# Fitting a nanobody to a SnoaL-like polyketide cyclase

The starting design was a 113-residue nanobody (VHH) that could not be placed with confidence on its target, a SnoaL-like polyketide cyclase from unclassified Chloroflexota. Every structure and effect on binding described here came from computation rather than experiment.

Target sequence: MSGEENKALVRRYLDAISGKPKPTSILDQFLSDEILKRHIAETEFGFPNYEIIAEEMLADGDKVMVKVLIRGVHRGNFMGIPATGKQIEALGALIYTITNGKISDHWMLADSMTMMQQLGVIPVQEA

Starting nanobody: EVQLVESGGGVVQPGGSLRLSCVASRITVRLSIIAWYRQTPGNQRDWLATILPFDVTHYADSVKGRFTVSRDNAKNTVYLQMNSLRPEDTALYYCRDELSSYWGQGTLVTVSS

Structure prediction before any mutation:
Amino acid sequence: MSGEENKALVRRYLDAISGKPKPTSILDQFLSDEILKRHIAETEFGFPNYEIIAEEMLADGDKVMVKVLIRGVHRGNFMGIPATGKQIEALGALIYTITNGKISDHWMLADSMTMMQQLGVIPVQEA
Amino acid sequence: EVQLVESGGGVVQPGGSLRLSCVASRITVRLSIIAWYRQTPGNQRDWLATILPFDVTHYADSVKGRFTVSRDNAKNTVYLQMNSLRPEDTALYYCRDELSSYWGQGTLVTVSS
Repeated sequence: MSGEENKALVRRYLDAISGKPKPTSILDQFLSDEILKRHIAETEFGFPNYEIIAEEMLADGDKVMVKVLIRGVHRGNFMGIPATGKQIEALGALIYTITNGKISDHWMLADSMTMMQQLGVIPVQEA
Repeated sequence: EVQLVESGGGVVQPGGSLRLSCVASRITVRLSIIAWYRQTPGNQRDWLATILPFDVTHYADSVKGRFTVSRDNAKNTVYLQMNSLRPEDTALYYCRDELSSYWGQGTLVTVSS
């Protein structure tokens, strides 16, 4: 499977969920990764219809790395933080592993310090 | 890998106190979000308390005023001080690193006369 085909799969997946409800019926079309499905459900509960926007994609072999922008409004409990009503906008990175036409594994890292500052739960540092 | 090890559970009478410990490795508790949960047989894990950077804390209504979460950065440890314990506090208690989603193994608390 070419790197371009793998990037196209990831693009379709992100377009299907970004800024929209993320029901299991949609996630199952793209994901076999059960840990990722649960993470999405937890994040969706905290930030209904959150956006995950691909800013850059690289592919090598069965892997696709994506630089993402995450946006949402904090309306539910997330990571033990009660809803604040505040908006987040933070960068993150994911590596997706593609197996049999589905995302079967992931690695991810998000800018959690920026998110916590935007939620108003830790101090903001001025440059 | 992140590791979290709970301890301090035991048997205590109603009205008693216990302090649970959650010792972390491969993360720095000062910079992380650590939460305590409990679970009774056949039920989902219930969130109890969270400690964030700068000692910001949040509590579930069921434990507010009785439980206190704190940390010791030098020992890389988070504590749950449980006072005025009730039989309904009997459960398996877990800590979780919310940023990595790793759980500890749990420590059992039994409140009975």

Each trial made one or two replacements in the running best, initially the starting design, and was compared with it. Numbering runs sequentially along each chain and follows no antibody scheme.

## The three CDR loops

Trial 1 changed histidine 58 to tyrosine in the binder's CDR2, and the predicted grip on the target neither tightened nor loosened. Neither version had a reliable placement, so the two rings' contacts could not be compared. Histidine stayed.

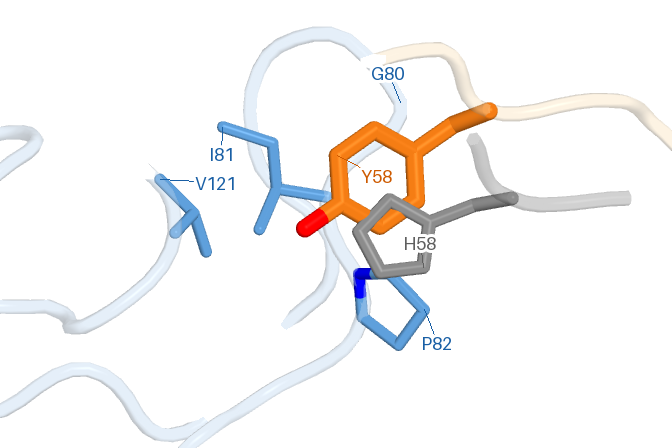
Histidine 58 to tyrosine, with the old side chain in gray, the new one in orange, and target Gly80, Ile81, Pro82 and Val121 in blue. In every panel, a dashed line is a polar contact in that particular model; only those that persist from model to model count as bonds in the text.

In trial 2, with arginine 96 to lysine in CDR3, predicted binding was impaired. Lysine kept the positive charge while offering fewer hydrogen-bonding options, but without a dependable pose the loss could not be traced to a target partner. Arginine was retained.

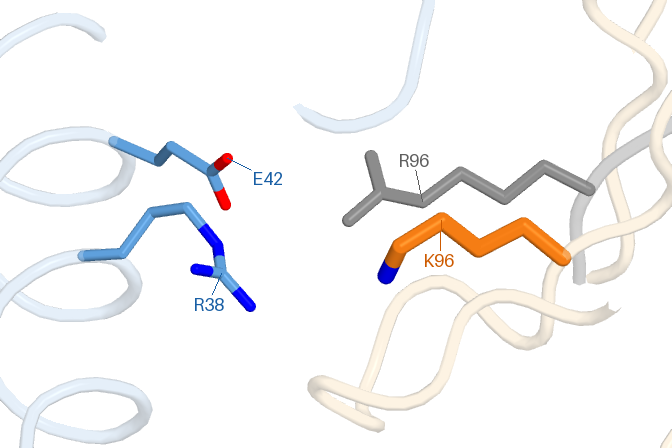
Arginine 96 to lysine, with target Arg38 and Glu42.

Following proline 53 to asparagine and phenylalanine 54 to arginine in trial 3, the complex showed weaker computed binding. The discarded pair made CDR2 more polar and probably more flexible. The pose remained uncertain, and neither replacement could be blamed alone.

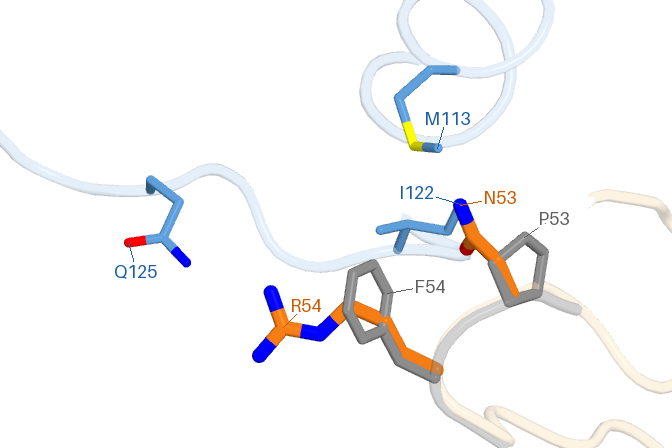
Proline 53 to asparagine and phenylalanine 54 to arginine, with the old binder laid onto the new pose and target Met113, Ile122 and Gln125.

Trial 4 combined isoleucine 33 to valine in CDR1 with valine 56 to isoleucine in CDR2, and the modelled grip loosened. One side chain lost a carbon and the other gained one. No trustworthy contacts explained the result, and both replacements were dropped.

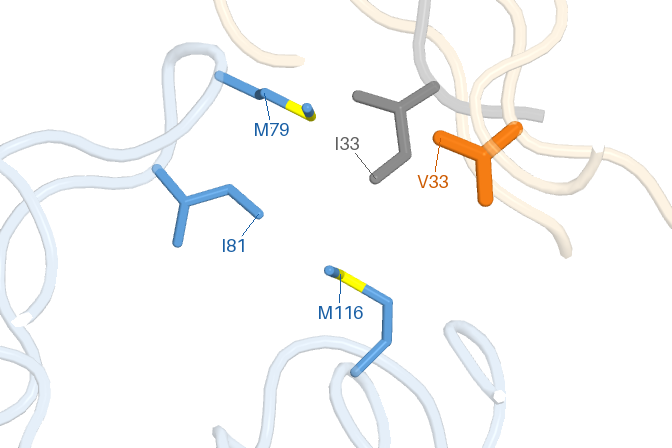
Isoleucine 33 to valine, with target Met79, Ile81 and Met116.

Under valine 56 to glutamate in trial 5, binding was predicted to suffer. A charge had replaced a small hydrophobic group in CDR2, but its surroundings were unresolved, leaving the cause open. Valine stayed.

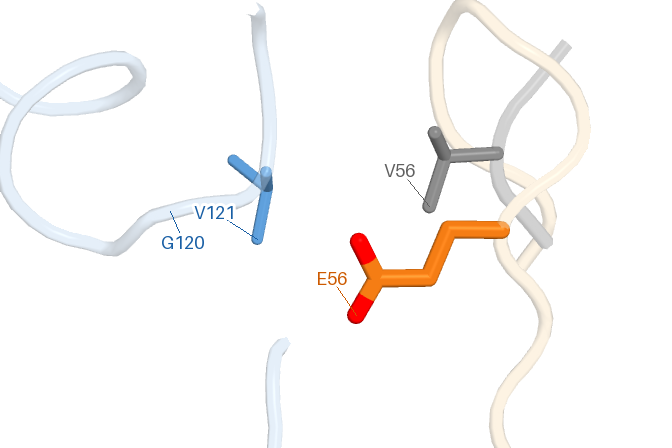
Valine 56 to glutamate, with target Gly120 and Val121.

After isoleucine 33 to methionine and threonine 50 to tyrosine in trial 6, the complex showed poorer predicted binding. A longer side chain in CDR1 and a bulkier one in CDR2 still produced no convincing placement. The starting design remained the running best.

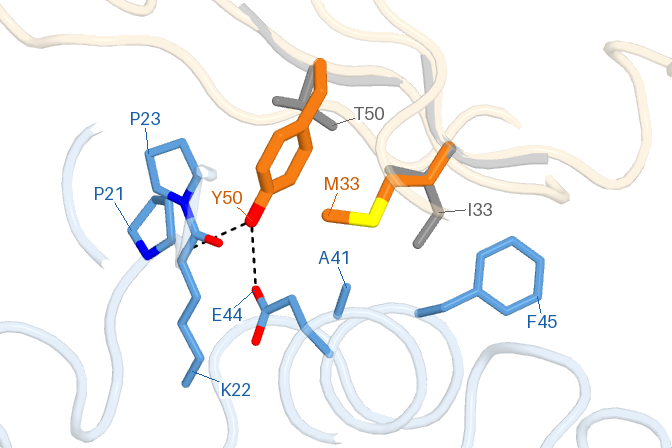
Isoleucine 33 to methionine and threonine 50 to tyrosine, with the old binder laid onto the new pose and target Pro21, Lys22, Pro23, Ala41, Glu44 and Phe45.

## The target's Phe78 loop and C-terminal region

Trial 7 changed glutamate 98 to valine in CDR3, and the predicted grip tightened greatly. The binder now had a well-defined pose, with its Val98 resting against Phe78 and Met79 in a target loop. Burying a carboxylate beside such nonpolar side chains costs it favorable interactions with water, so removing the charge probably let the surfaces meet. This variant became the running best.

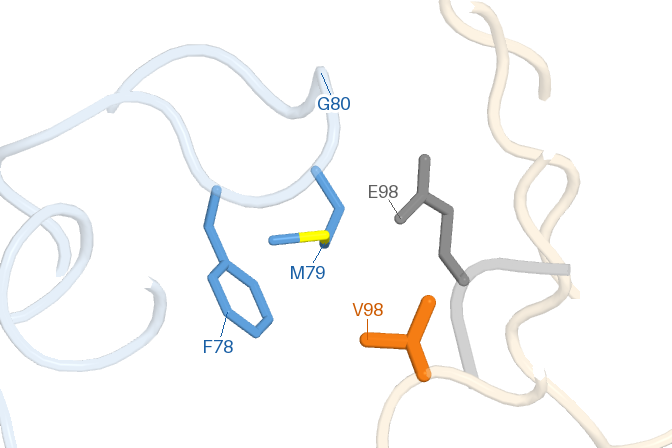
Glutamate 98 to valine, with target Phe78, Met79 and Gly80.

With phenylalanine 54 to tyrosine in trial 8, computed binding was preserved. Both CDR2 rings lay against target Ile122 and Pro123, and tyrosine also touched and hydrogen-bonded to target Gln125. Binder Pro53 gained contact with Ile122 while binder Val56 lost it. The new hydrogen bond may have done little more than replace one to water, and phenylalanine stayed.

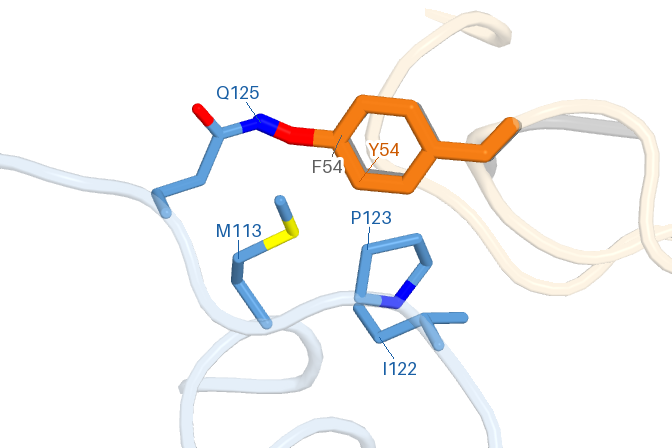
Phenylalanine 54 to tyrosine, with target Met113, Ile122, Pro123 and Gln125.

Following isoleucine 33 to arginine in trial 9, the complex showed severely impaired predicted binding. The CDR1 isoleucine had leaned on Met116 in a target helix, whereas the arginine variant could no longer be placed reliably. A long, charged side chain probably did not fit this hydrophobic spot, and it was rejected.

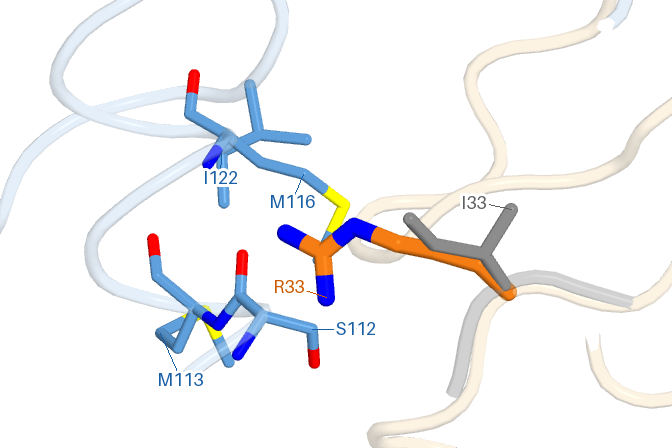
Isoleucine 33 to arginine, with the variant laid onto the earlier design's pose and target Ser112, Met113, Met116 and Ile122.

## CDR3 and the target's His39 helix and Asp105 strand

Trial 10 paired valine 98 to tyrosine with serine 101 to arginine, and the modelled grip tightened. Tyr98 kept valine's contacts with target Phe78 and Met79, reached target His39 and hydrogen-bonded to Thr43. Ser101 had only grazed target Ile35, His39, His106 and Met108, while Arg101 lay against Ile35 and formed a salt bridge with Asp105.

Nearby, binder Ile33 gained target Met79, binder Leu99 moved from target Phe78 and Ser112 to Met108 and Leu109, and binder Trp47 lost a hydrogen bond to the Met79 backbone. The larger side chains plausibly helped by reaching polar partners while maintaining nonpolar contact, although their contributions could not be separated. Both were carried forward.

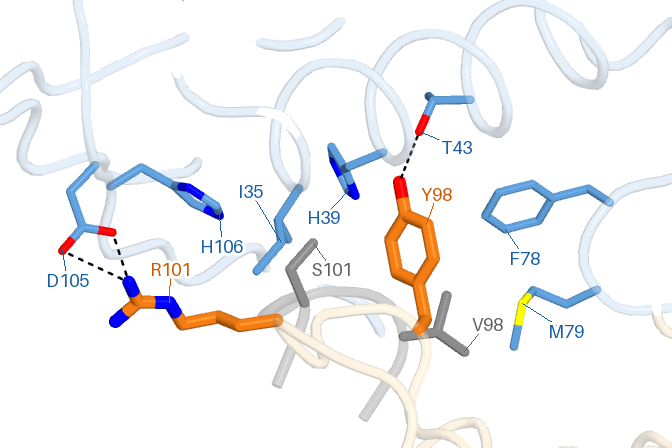
Valine 98 to tyrosine and serine 101 to arginine, with target Ile35, His39, Thr43, Phe78, Met79, Asp105 and His106.

Under tyrosine 102 to tryptophan in trial 11, predicted binding held about level. Either CDR3 ring rested on target Ile35, so the larger one found no new partner, and binder Pro53 lost contact with target Met116. Tyrosine was kept.

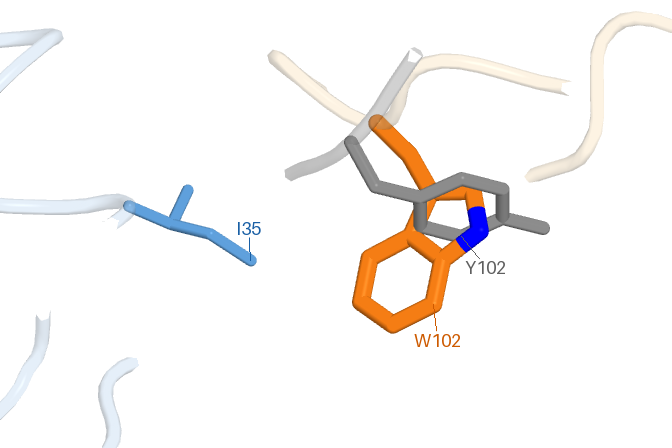
Tyrosine 102 to tryptophan, with target Ile35.

After tyrosine 98 to histidine and arginine 101 to asparagine in trial 12, the complex showed essentially unchanged computed binding. His98 still met target Phe78 and Met79, but left His39 and hydrogen-bonded to Ser112 instead of Thr43. Asn101 gave up target Ile35 and the Asp105 salt bridge for contacts with His39 and Met108 and a hydrogen bond to His106.

Elsewhere, binder Ile33 reached target Ser112, and hydrogen bonds linked the binder's Arg45 backbone to target Arg38 and binder His58 to the target's Gly80 backbone. Binder Leu52, Pro53 and Leu99 lost target Ile81, Met116 and Met108, respectively. Gains and losses apparently balanced, and the running best kept Tyr98 and Arg101.

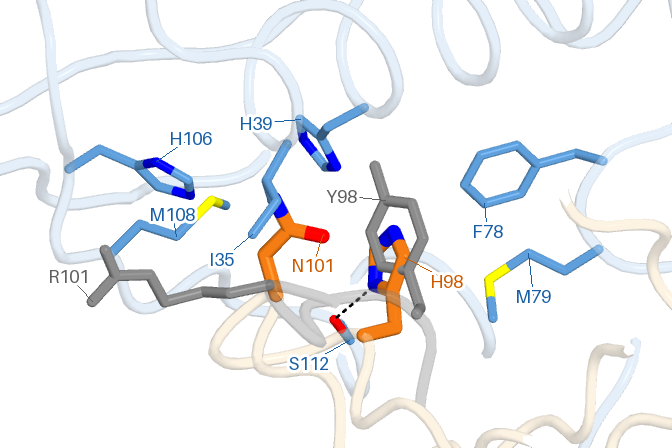
Tyrosine 98 to histidine and arginine 101 to asparagine, with target Ile35, His39, Phe78, Met79, His106, Met108 and Ser112.

## CDR2 and the target surface around Met116

Trial 13 changed leucine 52 to proline, and the predicted grip loosened sharply. Leucine had nestled among target Ile81, Met116, Val121 and Ile122, and with proline no dependable pose remained. Proline probably failed to fill that hydrophobic cluster and may also have distorted the CDR2 backbone. Leucine stayed.

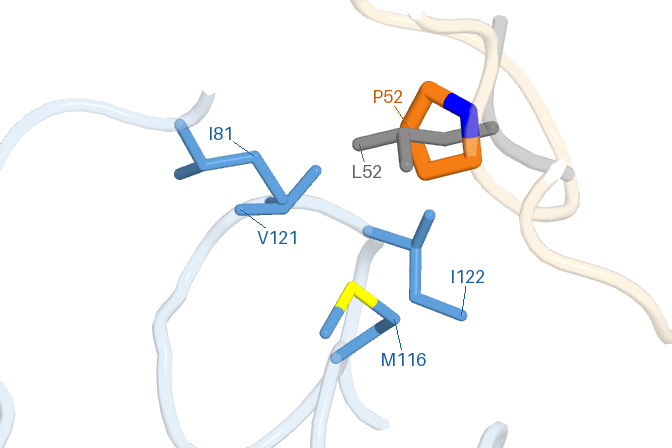
Leucine 52 to proline, with target Ile81, Met116, Val121 and Ile122.

With proline 53 to isoleucine in trial 14, modelled binding was greatly impaired. Isoleucine kept proline's contacts with target Met113 and Ile122 but lost Met116. That hardly explained the drop, since the same contact had vanished harmlessly in trials 11 and 12. Proline, which was retained, may have mattered more for the shape it gave the loop.

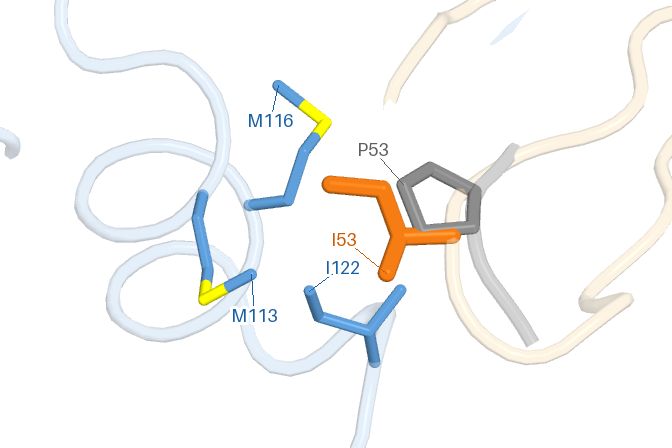
Proline 53 to isoleucine, with target Met113, Met116 and Ile122.

## Around target Glu42, Gly80 and Met113

Following arginine 96 to lysine in trial 15, the complex showed about the same predicted binding. Arginine had formed a salt bridge with target Glu42, while lysine found no lasting partner. Binder His58 gained contact with target Gly80, and binder Arg45 came near the similarly charged target Arg38. The bridge seemed dispensable here, although the same replacement had hurt the starting design's prediction. Arginine stayed.

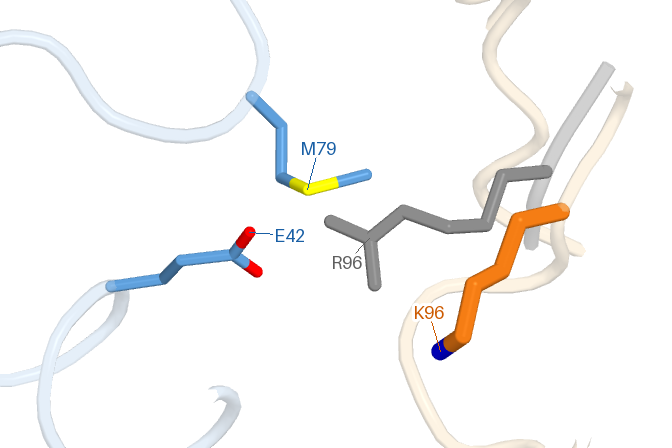
Arginine 96 to lysine, with target Glu42 and Met79.

Trial 16 changed histidine 58 to tyrosine, and the computed grip tightened. Histidine had only brushed target Gly80, Ile81 and Pro82, whereas tyrosine settled against that whole stretch. Glycine leaves the backbone accessible and proline offers a nonpolar ring, which probably suited the larger aromatic face. Binder Pro53 lost target Met116 and binder Arg101 lost target Ile35, yet this became the running best. The replacement had been neutral in trial 1, suggesting that it needed an established pose to help.

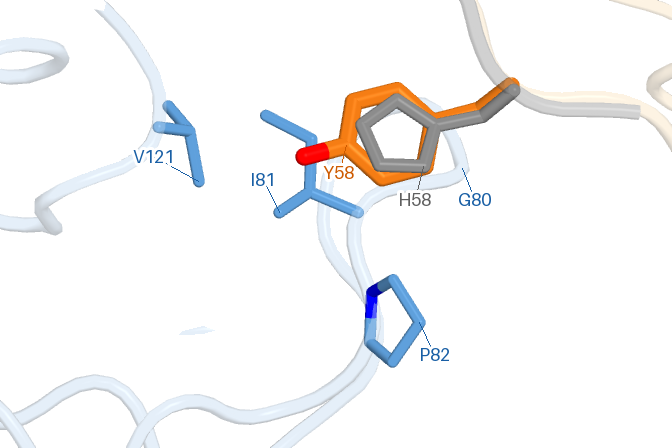
Histidine 58 to tyrosine, with target Gly80, Ile81, Pro82 and Val121.

Under phenylalanine 54 to tyrosine in trial 17, predicted binding was again preserved. Both rings contacted target Ile122 and Pro123, this time without a hydrogen bond to Gln125. The shared ring appeared to do the work, and phenylalanine remained.

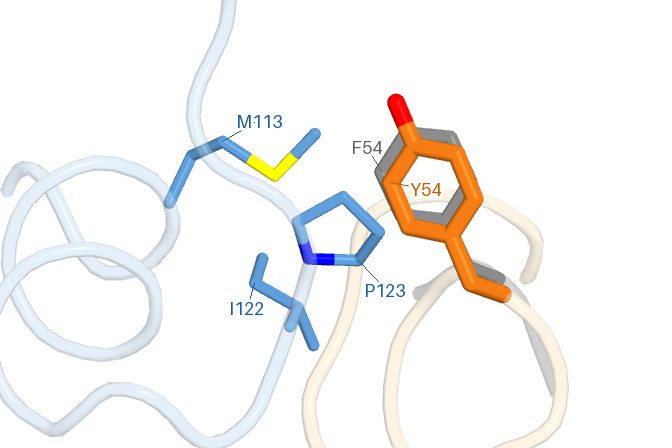
Phenylalanine 54 to tyrosine, with target Met113, Ile122 and Pro123.

After threonine 50 to lysine in trial 18, the complex showed far weaker modelled binding. The CDR2 threonine had hydrogen-bonded to the backbone of target Met79, and with lysine the binder's placement became uncertain. A site so close to the target loop probably had no room for a long, charged chain. Threonine was kept.

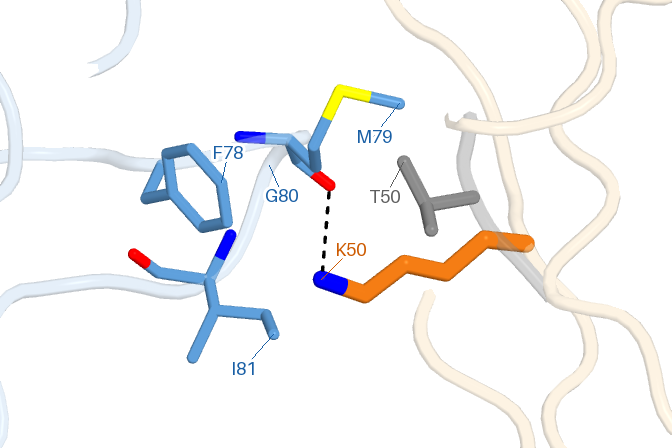
Threonine 50 to lysine, with target Phe78, Met79, Gly80 and Ile81.

Trial 19 changed leucine 31 to aspartate in CDR1, and the predicted grip was neither tighter nor looser. Leucine had skimmed target Met113, aspartate made fuller contact with it, and binder Pro53 regained target Met116. A carboxylate presumably gained little from touching methionine, and the replacement was not carried forward.

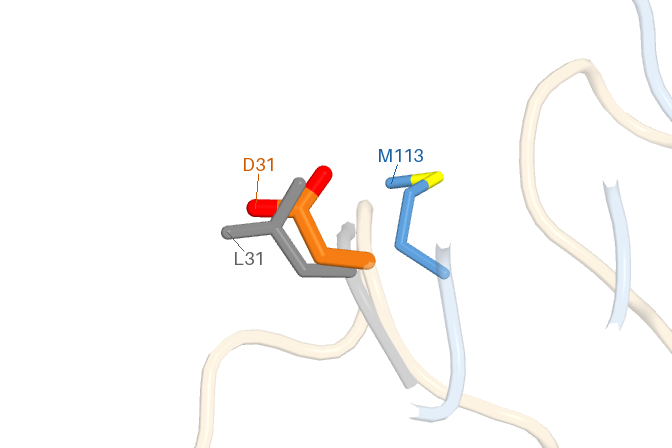
Leucine 31 to aspartate, with target Met113.

## The interface as a whole

The overall best was the design from trial 16, which differed from the start by histidine 58 to tyrosine, glutamate 98 to tyrosine and serine 101 to arginine. It had a confidently modelled interface and was predicted to bind far better than the starting nanobody.

Final nanobody: EVQLVESGGGVVQPGGSLRLSCVASRITVRLSIIAWYRQTPGNQRDWLATILPFDVTYYADSVKGRFTVSRDNAKNTVYLQMNSLRPEDTALYYCRDYLSRYWGQGTLVTVSS

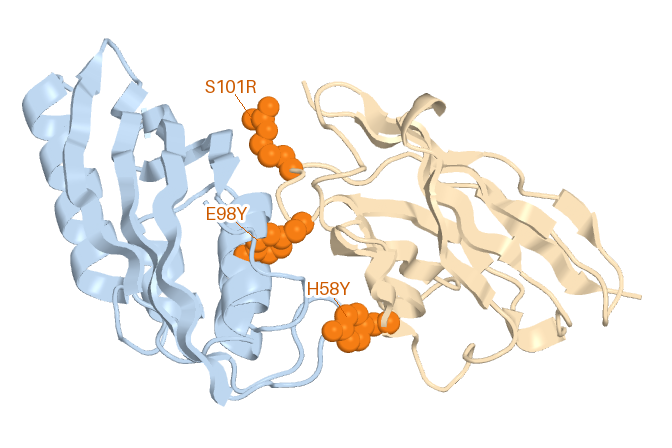
The whole final complex, with the target in pale blue, the binder in pale orange and the side chains that differ from the start as orange spheres.

The predictions favored a largely hydrophobic binder face over the target's Phe78 to Pro82 loop, Met113, Met116 and Val121 to Pro123. On the binder, that meant aliphatic side chains at 33 and 52, proline at 53, either phenylalanine or tyrosine at 54, and tyrosine at 58, supported by Val56 and framework Trp47. Small, polar Thr50 supplied a hydrogen bond to the target backbone.

In CDR3, the clearest preference was for an uncharged residue at 98 that could cover target Phe78 and Met79. Tyr98 with Arg101 added polar links to target Thr43 and Asp105, though His98 with Asn101 did about as well. Binder Leu99 covered target Met108 to Ala110, binder Tyr102 met target Ile35, and binder Arg96 made an apparently optional salt bridge to target Glu42.

The predictions most strongly disfavored glutamate at binder position 98, arginine at 33 and lysine at 50, all charges near nonpolar target surface, along with proline at 52 and isoleucine at 53. An extra hydroxyl at 54, a larger ring at 102 or an aspartate at 31 brought no predicted benefit.